Student: The target is a ferritin/DPS domain-containing protein from Actinomycetota, possibly just one domain of it: MEGRLVDAEDSMRDVTADELQEELRDLLCLAVVGDHVRWVATGEEAAELAEWLVDATARWRSWADEMAKHLVALGVAPDGRVRSLAKDIPLNWVPDGWLPVDEARRLLADRLRAVAGSANYRRSQASDPDIVRMFDAVCSGLEAQTRAQTT

The starting design is a 63-residue minibinder: SKRDLPASELRPILAARLRGAGLTDAQVEAALEVFDSVGPDPEERYEKFRDLAWNGVAEFGHQ

The two are predicted to dock like this:
Amino acid sequence: MEGRLVDAEDSMRDVTADELQEELRDLLCLAVVGDHVRWVATGEEAAELAEWLVDATARWRSWADEMAKHLVALGVAPDGRVRSLAKDIPLNWVPDGWLPVDEARRLLADRLRAVAGSANYRRSQASDPDIVRMFDAVCSGLEAQTRAQTT
Amino acid sequence: SKRDLPASELRPILAARLRGAGLTDAQVEAALEVFDSVGPDPEERYEKFRDLAWNGVAEFGHQ
């Protein structure tokens, strides 16, 4: 069933391909909502937030690409299709219309914390050095981004 | 797909996500009580799961 380290599975388990798929789609969902927010945010600091989101969305897509490359290396087709993303998010994902910048920052911080939650859990379960490094980067980056939106 | 998972498998996934997001044990338990209150319909259960997975931090983490 498992590989050579059966006792390691009893005390901890590594991240599965399905779990990598989940993190991939979470990061893609962040990127999509980030694009939306940078277009619809209003108020004095909206332009500053939009600039921040250009870099943040690029970072989220870069992490998603790393997850996808790892899945490909495992022989598993990554699934980032729009229909799959839509199935993962709730009906009240983001408010309709213009979004005051203070509400946008709160929404982003909450979404970042939600994605960080699963990333933090997966990192704590990871034992493959490549997976650990990948999730370390994601967790640290999401924490810094969350802090930036709550300062 | 999580859509097909029973409540007994979705519940620990949700708990882990909320705990990893920094919610306290009391806040996680409050969210799980809401999840548990949903009836047996798999579609309603999955919708509540998605709602709490993405919105639970806002709903329970600021209370």
């Amino acid at each position: 069933m498992e590989g050579r380290l059966v006792d390691a599975e009893d005390s901890m388990r590594d991240v599965t391909a399905d779990e990598l798929q989940e993190e991939l789609r979470d990061l893609l969902c962040l990127a999509v909502v980030g694009d939306h927010v940078r277009w619809v945010a209003t108020g004095e600091e909206a332009a500053e937030l939009a600039e921040w989101l250009v870099d943040a969305t690029a970072r989220w897509r870069s992490w998603a690409d790393e997850m996808a490359k790892h899945l490909v290396a495992l022989g598993v087709a990554p699934d980032g299709r729009v229909r799959s993303l839509a199935k993962d998010i709730p009906l009240n994902w983001v408010p309709d219309g213009w979004l005051p910048v203070d509400e946008a920052r709160r929404l982003l911080a909450d979404r970042l914390r939600a994605v960080a939650g699963s990333a933090n859990y997966r990192r704590s379960q990871a034992s493959d050095p490549d997976i650990v490094r990948m999730f370390d980067a994601v967790c640290s980056g999401l924490e810094a981004q969350t802090r930036a939106q709550t300062t | 797909s999580k859509r097909d998972l029973p409540a007994s498998e979705l519940r620990p996934i949700l708990a882990a996500r909320l705990r990893g997001a920094g919610l306290t044990d009391a806040q996680v338990e409050a969210a799980l009580e809401v999840f548990d209150s949903v009836g047996p319909d798999p579609e309603e259960r999955y919708e509540k799961f998605r709602d709490l997975a993405w919105n639970g931090v806002a709903e329970f983490g600021h209370q």

Where does it sit?

Tutor: Binder helix 3 lies along the target's 86–93 stretch, with Trp54 reaching between that loop and the neighbouring helices. Binder helix 1 meets the target helix running from Asp110 to Tyr121, and the binder's Lys2 and Arg17 pair with the target's Glu22 and Asp26. All structures and binding effects here are computed rather than measured, so they may be mistaken.

Student: Binder Lys2, near the N-terminus, forms that salt bridge, while Arg50 in helix 3 hydrogen-bonds to the backbone of target Ala86, Lys87 and Ile89. Does Lys2→Ser/Arg50→Leu make it a weaker binder?

Tutor: Yes, weaker, as predicted. Ser2 still hydrogen-bonds to Glu22, and Leu50 rests against target Asp88 and Ile89, but leucine's side chain cannot bond to backbone. Binder Tyr46 and Glu47 also let go of the loop. Losing these polar links probably hurts, though neither mutation can be blamed alone.

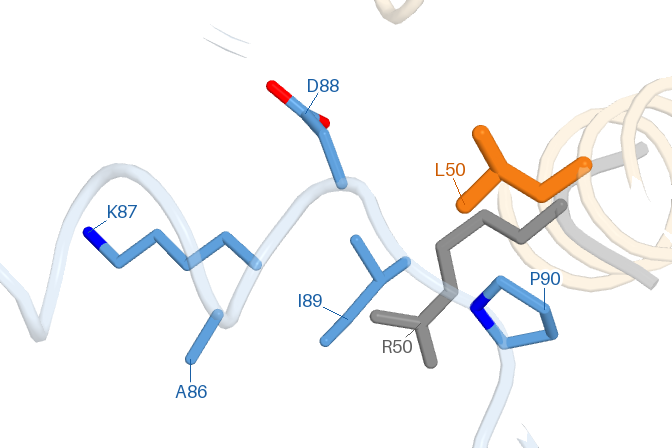
Arg50→Leu beside target residues 86–90, with the old side chain gray, the new one orange and the target's residues blue. Only one of the repeated predictions is pictured each time, with dashes for its possible hydrogen bonds; a bond that most other predictions lack is treated as absent in the text.

Student: Binder Ala58, in helix 3, lies against target Asp110. Does Ala58→Arg make a better binder?

Tutor: No, a far worse one is predicted. Arg58 touches Asp110 without forming a salt bridge and comes close to target Arg111. Charge repulsion or simple bulk may be responsible.

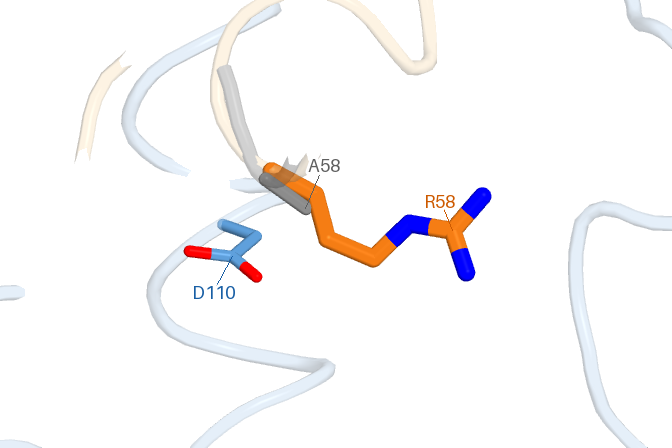
Ala58→Arg with target Asp110.

Student: Binder Trp54 contacts target Asp26, Cys29, Pro90, Trp93, Arg111 and Val115. Is binding lost with Trp54→Arg?

Tutor: Yes, predicted binding declines. Arg54 makes salt bridges to target Asp26 and Asp88, but the binder shifts and the nonpolar contacts go. Charge pairs apparently cannot replace a broad ring in this largely hydrophobic pocket.

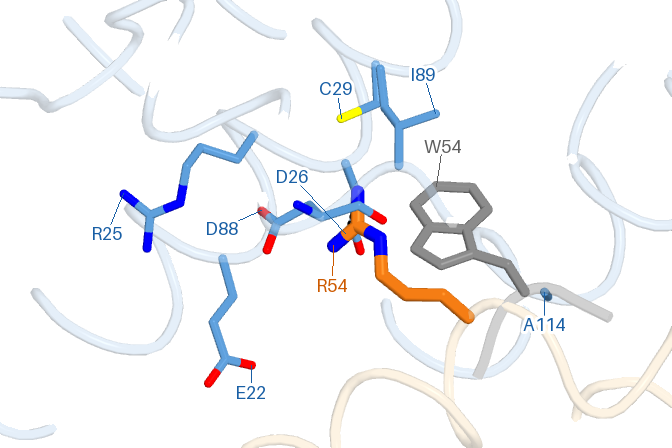
Trp54→Arg among target residues including Asp26, Cys29, Asp88 and Ile89.

Student: Binder Lys2 pairs with target Glu22, and Asn55 in helix 3 hydrogen-bonds to target Asn92 and Arg111. Does Lys2→Arg/Asn55→Arg favour binding or disfavour it?

Tutor: The prediction disfavours it heavily, and no reliable placement emerges. Position 2 keeps its charge, so I suspect the long, positive Arg55 beside Arg111, but the two mutations aren't separated.

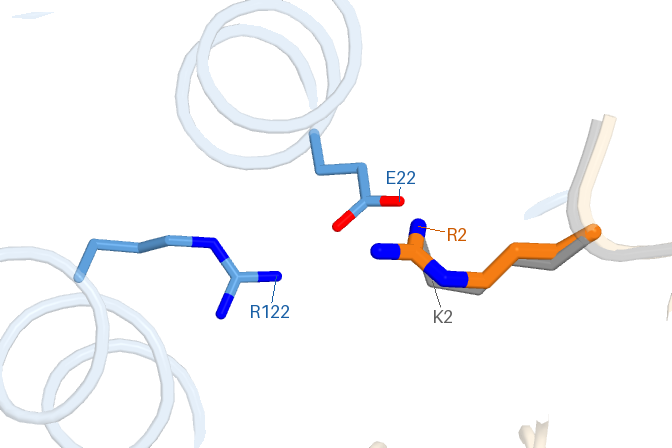
Lys2→Arg laid onto the running best's pose, near target Glu22 and Arg122.

Student: Binder Val57, in helix 3, leans on target Arg113. If the binder carried Val57→Leu, would binding get stronger?

Tutor: No, it is expected to weaken instead. Leu57 touches the same arginine and gains no partner. The contacts don't explain the decline.

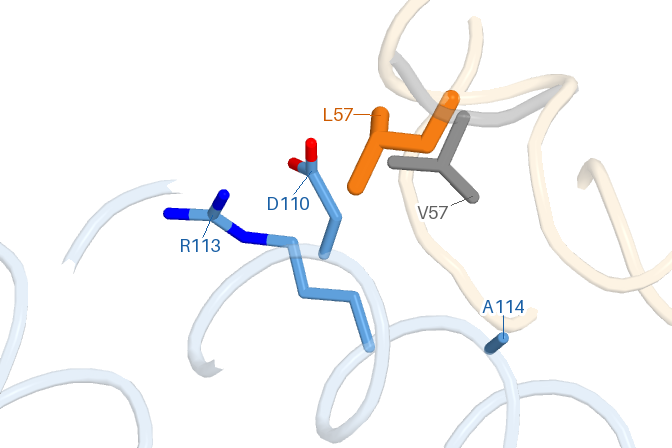
Val57→Leu beside target Asp110, Arg113 and Ala114.

Student: Back to binder Arg50 and its hold on the backbone of the target loop. Does Arg50→His make a weaker binder?

Tutor: Yes, weaker in the model. His50 bonds only to the backbone of target Asp88, and binder Tyr46 and Glu47 again lose their loop bonds. Like leucine, histidine probably lacks the reach and the multiple hydrogen-bond donors that let arginine span this loop.

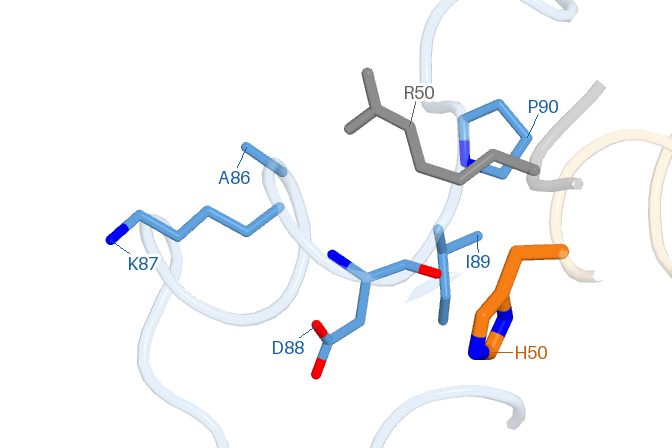
Arg50→His along target residues 86–90.

Student: Take binder Ala58 again, against target Asp110. Does Ala58→Tyr make a better binder?

Tutor: No, it is predicted to be much worse, with no dependable binding arrangement. Tyrosine is uncharged, so lack of room is the simpler explanation for both it and arginine.

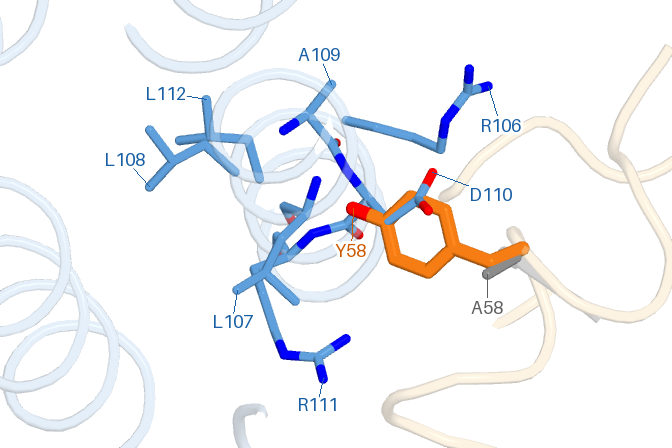
Ala58→Tyr laid onto the running best's pose, by target residues 106–112.

Student: Binder Ala21, in helix 1, touches target Arg113 and hydrogen-bonds to it through the backbone. Is binding lost with Ala21→Leu?

Tutor: Yes, computed binding falls sharply, and the model cannot place the binder with confidence. A backbone bond requires a close approach, which leucine's branched side chain may obstruct.

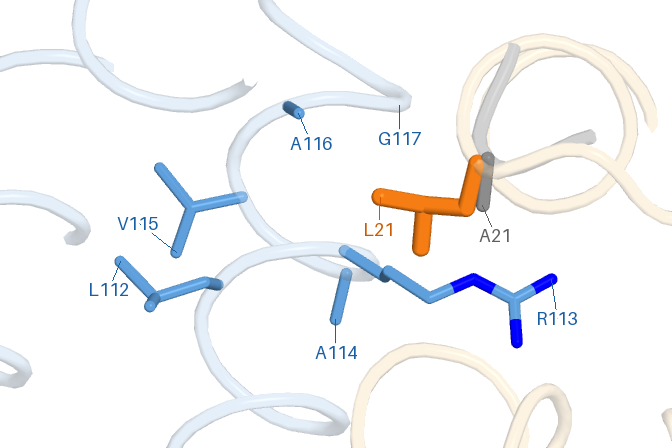
Ala21→Leu laid onto the running best's pose, by target residues 112–117.

Student: Next door, binder Gly20 makes a backbone hydrogen bond to target Asn120. Does Gly20→Trp favour binding or disfavour it?

Tutor: It strongly disfavours it, by prediction, again leaving the pose uncertain. Having no side chain, glycine lets two helices lie close together, and tryptophan probably forces them apart.

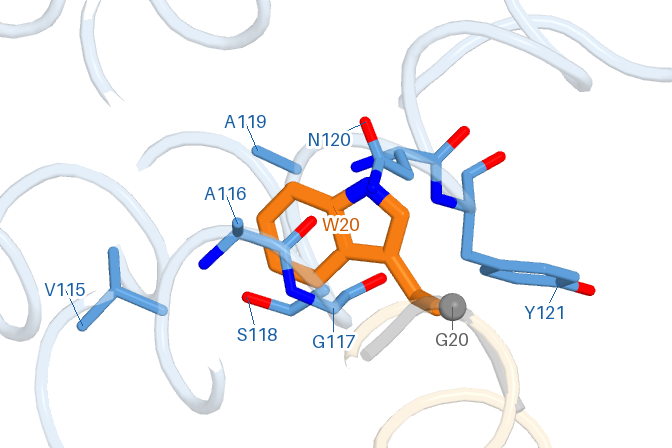
Gly20→Trp laid onto the running best's pose, by target residues 115–121.

Student: Binder Trp54 fills the pocket by target Trp93 and Val115. With Trp54→Pro, would binding get stronger?

Tutor: No, it is predicted to weaken greatly, and no trustworthy complex appears. Proline removes the large ring and lacks the backbone NH that a helix needs, so it may both empty the pocket and distort helix 3.

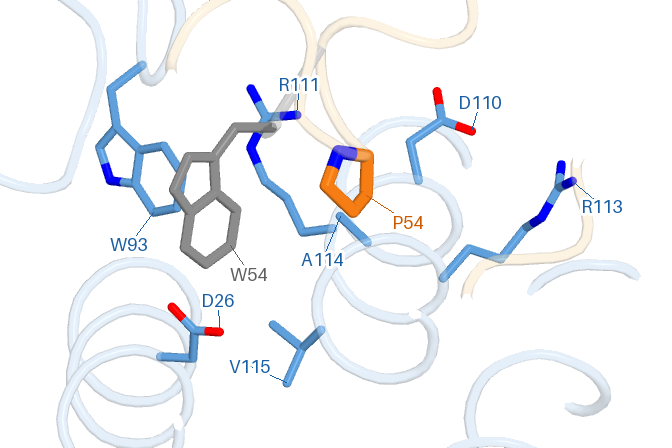
Trp54→Pro laid onto the running best's pose, among target residues including Asp26, Trp93, Arg111 and Val115.

Student: Binder Ala53, in helix 3, only grazes target Ala114. Does Ala53→Ile make a weaker binder?

Tutor: No, a stronger one is predicted, and it becomes the running best. Ile53 merely brushes target Ala114 and Ser118, but contacts change elsewhere. Binder Ile13 meets target Tyr121, Lys2 and Arg17 gain salt bridges to target Glu19, and Arg17 leaves Asp26. The benefit may come from a small resettling of the binder.

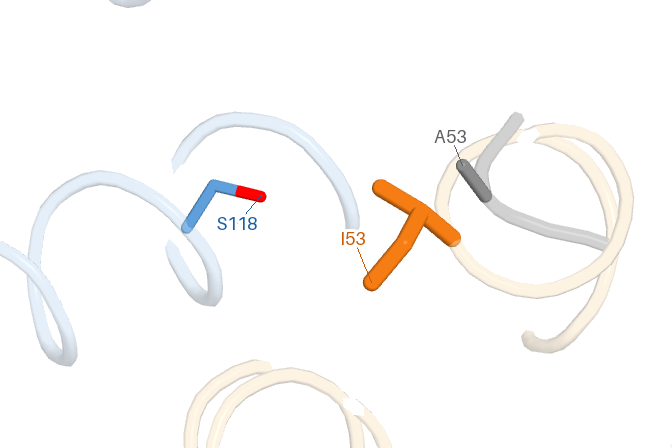
Ala53→Ile near target Ser118.

Student: Binder Arg17, in helix 1, now pairs with target Glu19 and Glu22 and lies on Ser118 and Tyr121, close to Arg122. Does Arg17→Tyr make a better binder?

Tutor: Yes, the prediction says it does, so the running best now carries Ile53 and Tyr17. The tyrosine keeps the packing on Ser118 and Tyr121 and hydrogen-bonds to Glu22. It gives up the salt bridges, but plausibly gains by covering that surface without repelling Arg122.

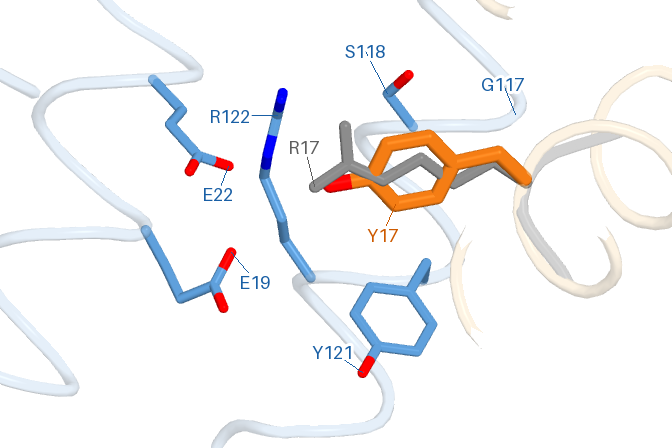
Arg17→Tyr among target Glu19, Glu22, Ser118, Tyr121 and Arg122.

Student: Binder Glu33, in helix 2, has no lasting contact with the target. Is binding lost with Glu33→Arg?

Tutor: Yes, modelled binding declines, and the running best keeps Glu33. Arg33 makes no consistent contact either, so the interface offers no explanation.

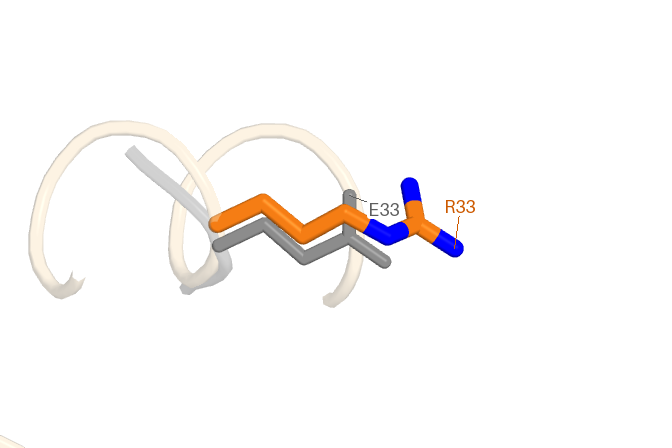
Glu33→Arg, with no target residue near enough to draw.

Student: Binder Asp51, in helix 3, just skims target Pro90 and Asn92. Does Asp51→Glu favour binding or disfavour it?

Tutor: Neither, it seems from the prediction, so Asp51 stays. Glutamate skims the same residues, and an extra methylene at the rim probably matters little.

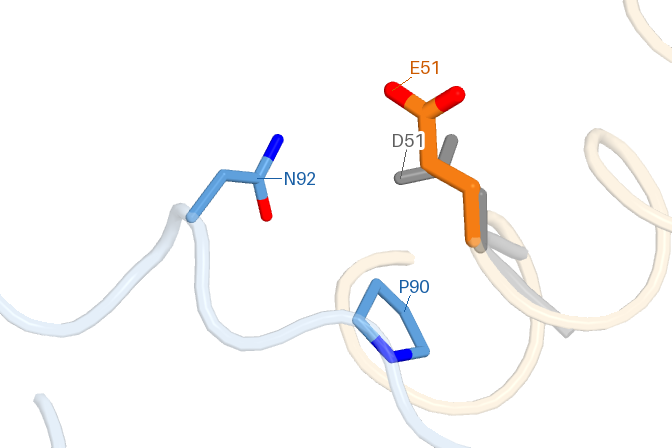
Asp51→Glu near target Pro90 and Asn92.

Student: Binder Leu23, in the loop after helix 1, hardly touches target Arg113. If the binder carried Leu23→Tyr, would binding get stronger?

Tutor: No, it is expected to weaken considerably. Tyr23 does settle against Arg113, but binder Ala21 loses its backbone bond to that residue. At the N-terminus, Ser1 and Lys2 lose their links to target Asp18 and Glu19. The ring may win its own contact by nudging the binder out of position.

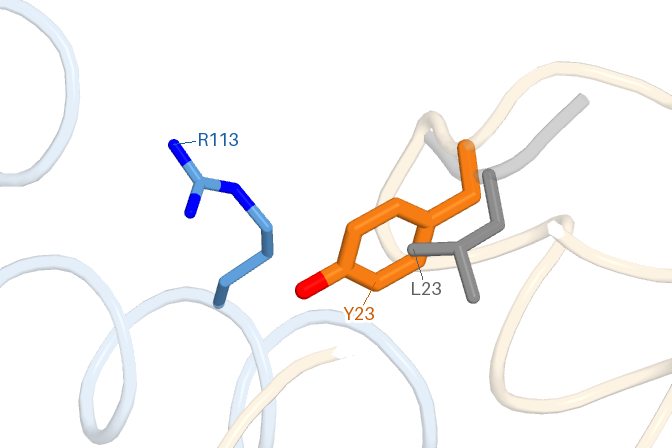
Leu23→Tyr with target Arg113.

Student: In the running best, binder Ala21 still has that backbone bond to Arg113. Does Ala21→Phe make a weaker binder?

Tutor: Yes, weaker by prediction. Phe21 keeps the bond and lies against target Ala114 and Gly117, while binder Asn55 loses its bond to target Asn92. A larger residue can evidently fit here, at least in this version of the binder, yet neither phenylalanine nor leucine matches alanine. A snug approach probably suits the spot better.

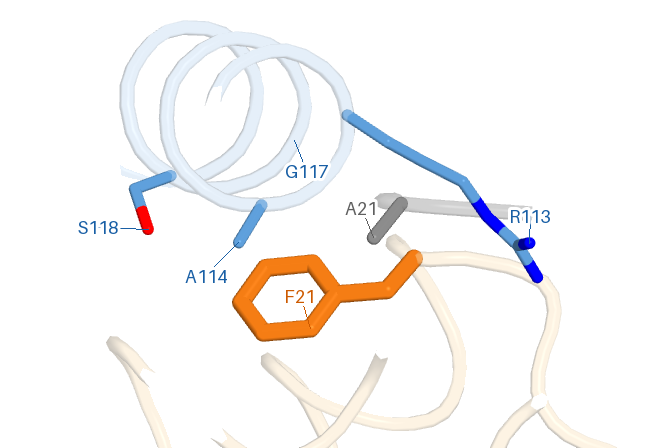
Ala21→Phe beside target Arg113, Ala114, Gly117 and Ser118.

Student: Binder Glu33 lies away from the target, and Ile53 brushes target Ala114 and Ser118. Does Glu33→Arg/Ile53→Ala make a better binder?

Tutor: Yes, it is predicted to, and it becomes the running best. Arg33 still has no regular partner, Ala53 only grazes Ala114, and binder Trp54 and Asn55 give up hydrogen bonds to target Arg111 and Asn92, respectively. These contacts don't account for the gain. Glu33→Arg alone hurt, and Ile53 helped before Tyr17 arrived, so the effects seem to depend on context, and neither mutation earns the credit alone.

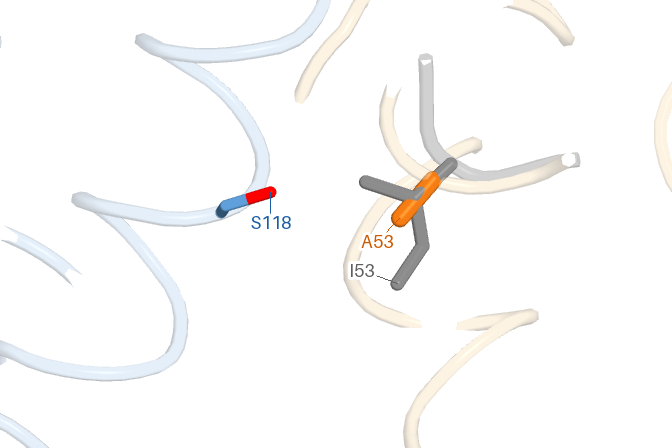
Ile53→Ala near target Ser118.

Student: Binder Asp51 now skims only target Pro90. Is binding lost with Asp51→Ser?

Tutor: No, predicted binding is preserved, and the running best is unchanged. Serine makes the same glancing contact. Together with the glutamate result, this suggests that neither length nor charge matters much here.

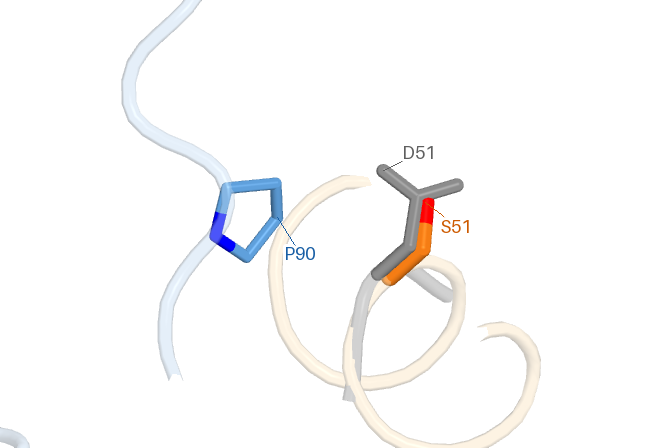
Asp51→Ser near target Pro90.

Student: Binder Ser1, at the N-terminus, makes a backbone hydrogen bond to target Asp18. Does Ser1→Asn favour binding or disfavour it?

Tutor: Neither, in the model, so Ser1 stays. Asn1 makes the same bond, presumably because it doesn't depend on the side chain.

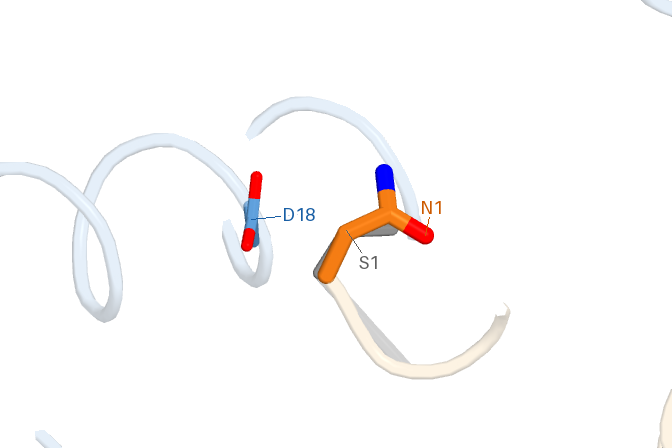
Ser1→Asn with target Asp18.

Student: Which design is best overall?

Tutor: The one carrying Arg17→Tyr/Glu33→Arg, with position 53 back at alanine: SKRDLPASELRPILAAYLRGAGLTDAQVEAALRVFDSVGPDPEERYEKFRDLAWNGVAEFGHQ

Its interface is modelled with confidence, and it is predicted to bind far better than the starting design.

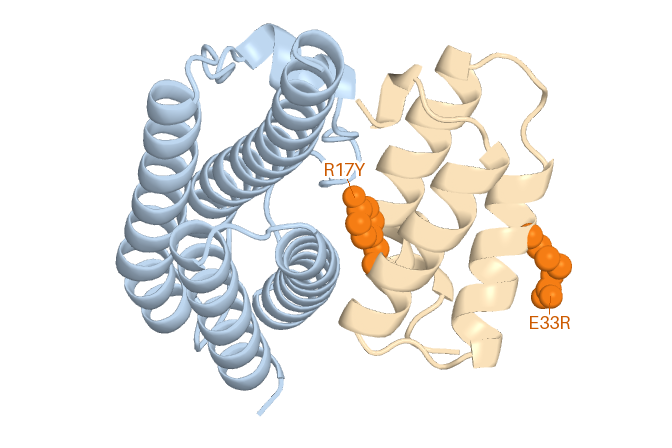
The whole final complex, with the target pale blue, the binder pale orange and the side chains that differ from the start as orange spheres.

Student: So what does this target want from a binder?

Tutor: The predictions favour a large aromatic anchor at binder position 54, where tryptophan ends up against target Cys29, Leu30, Ile89, Pro90, Trp93, Arg111 and Val115. They favour a long hydrogen-bond donor at 50, where arginine finally links target Asp26 and the backbone of Asp88. At 17 they prefer neutral tyrosine to arginine, joining binder Ile13 and Ala16 on target Tyr121.

Around this core, the binder's Lys2 and Arg3 pair with target Glu19, Glu22 and Asp88, and its Asn55 and His62 hydrogen-bond to target Arg111 and Asp110, though none of these is tested alone.

Facing the target's 110–121 helix, the predictions favour keeping the binder compact, with Gly20, Ala21, Val57 and Ala58, and leucine rather than tyrosine at 23. Binder positions 1 and 51 tolerate the polar swaps tried, while 33 and 53 depend on context. Avoid adding bulk where the helices meet, putting proline at the anchor, or trading its ring for salt bridges.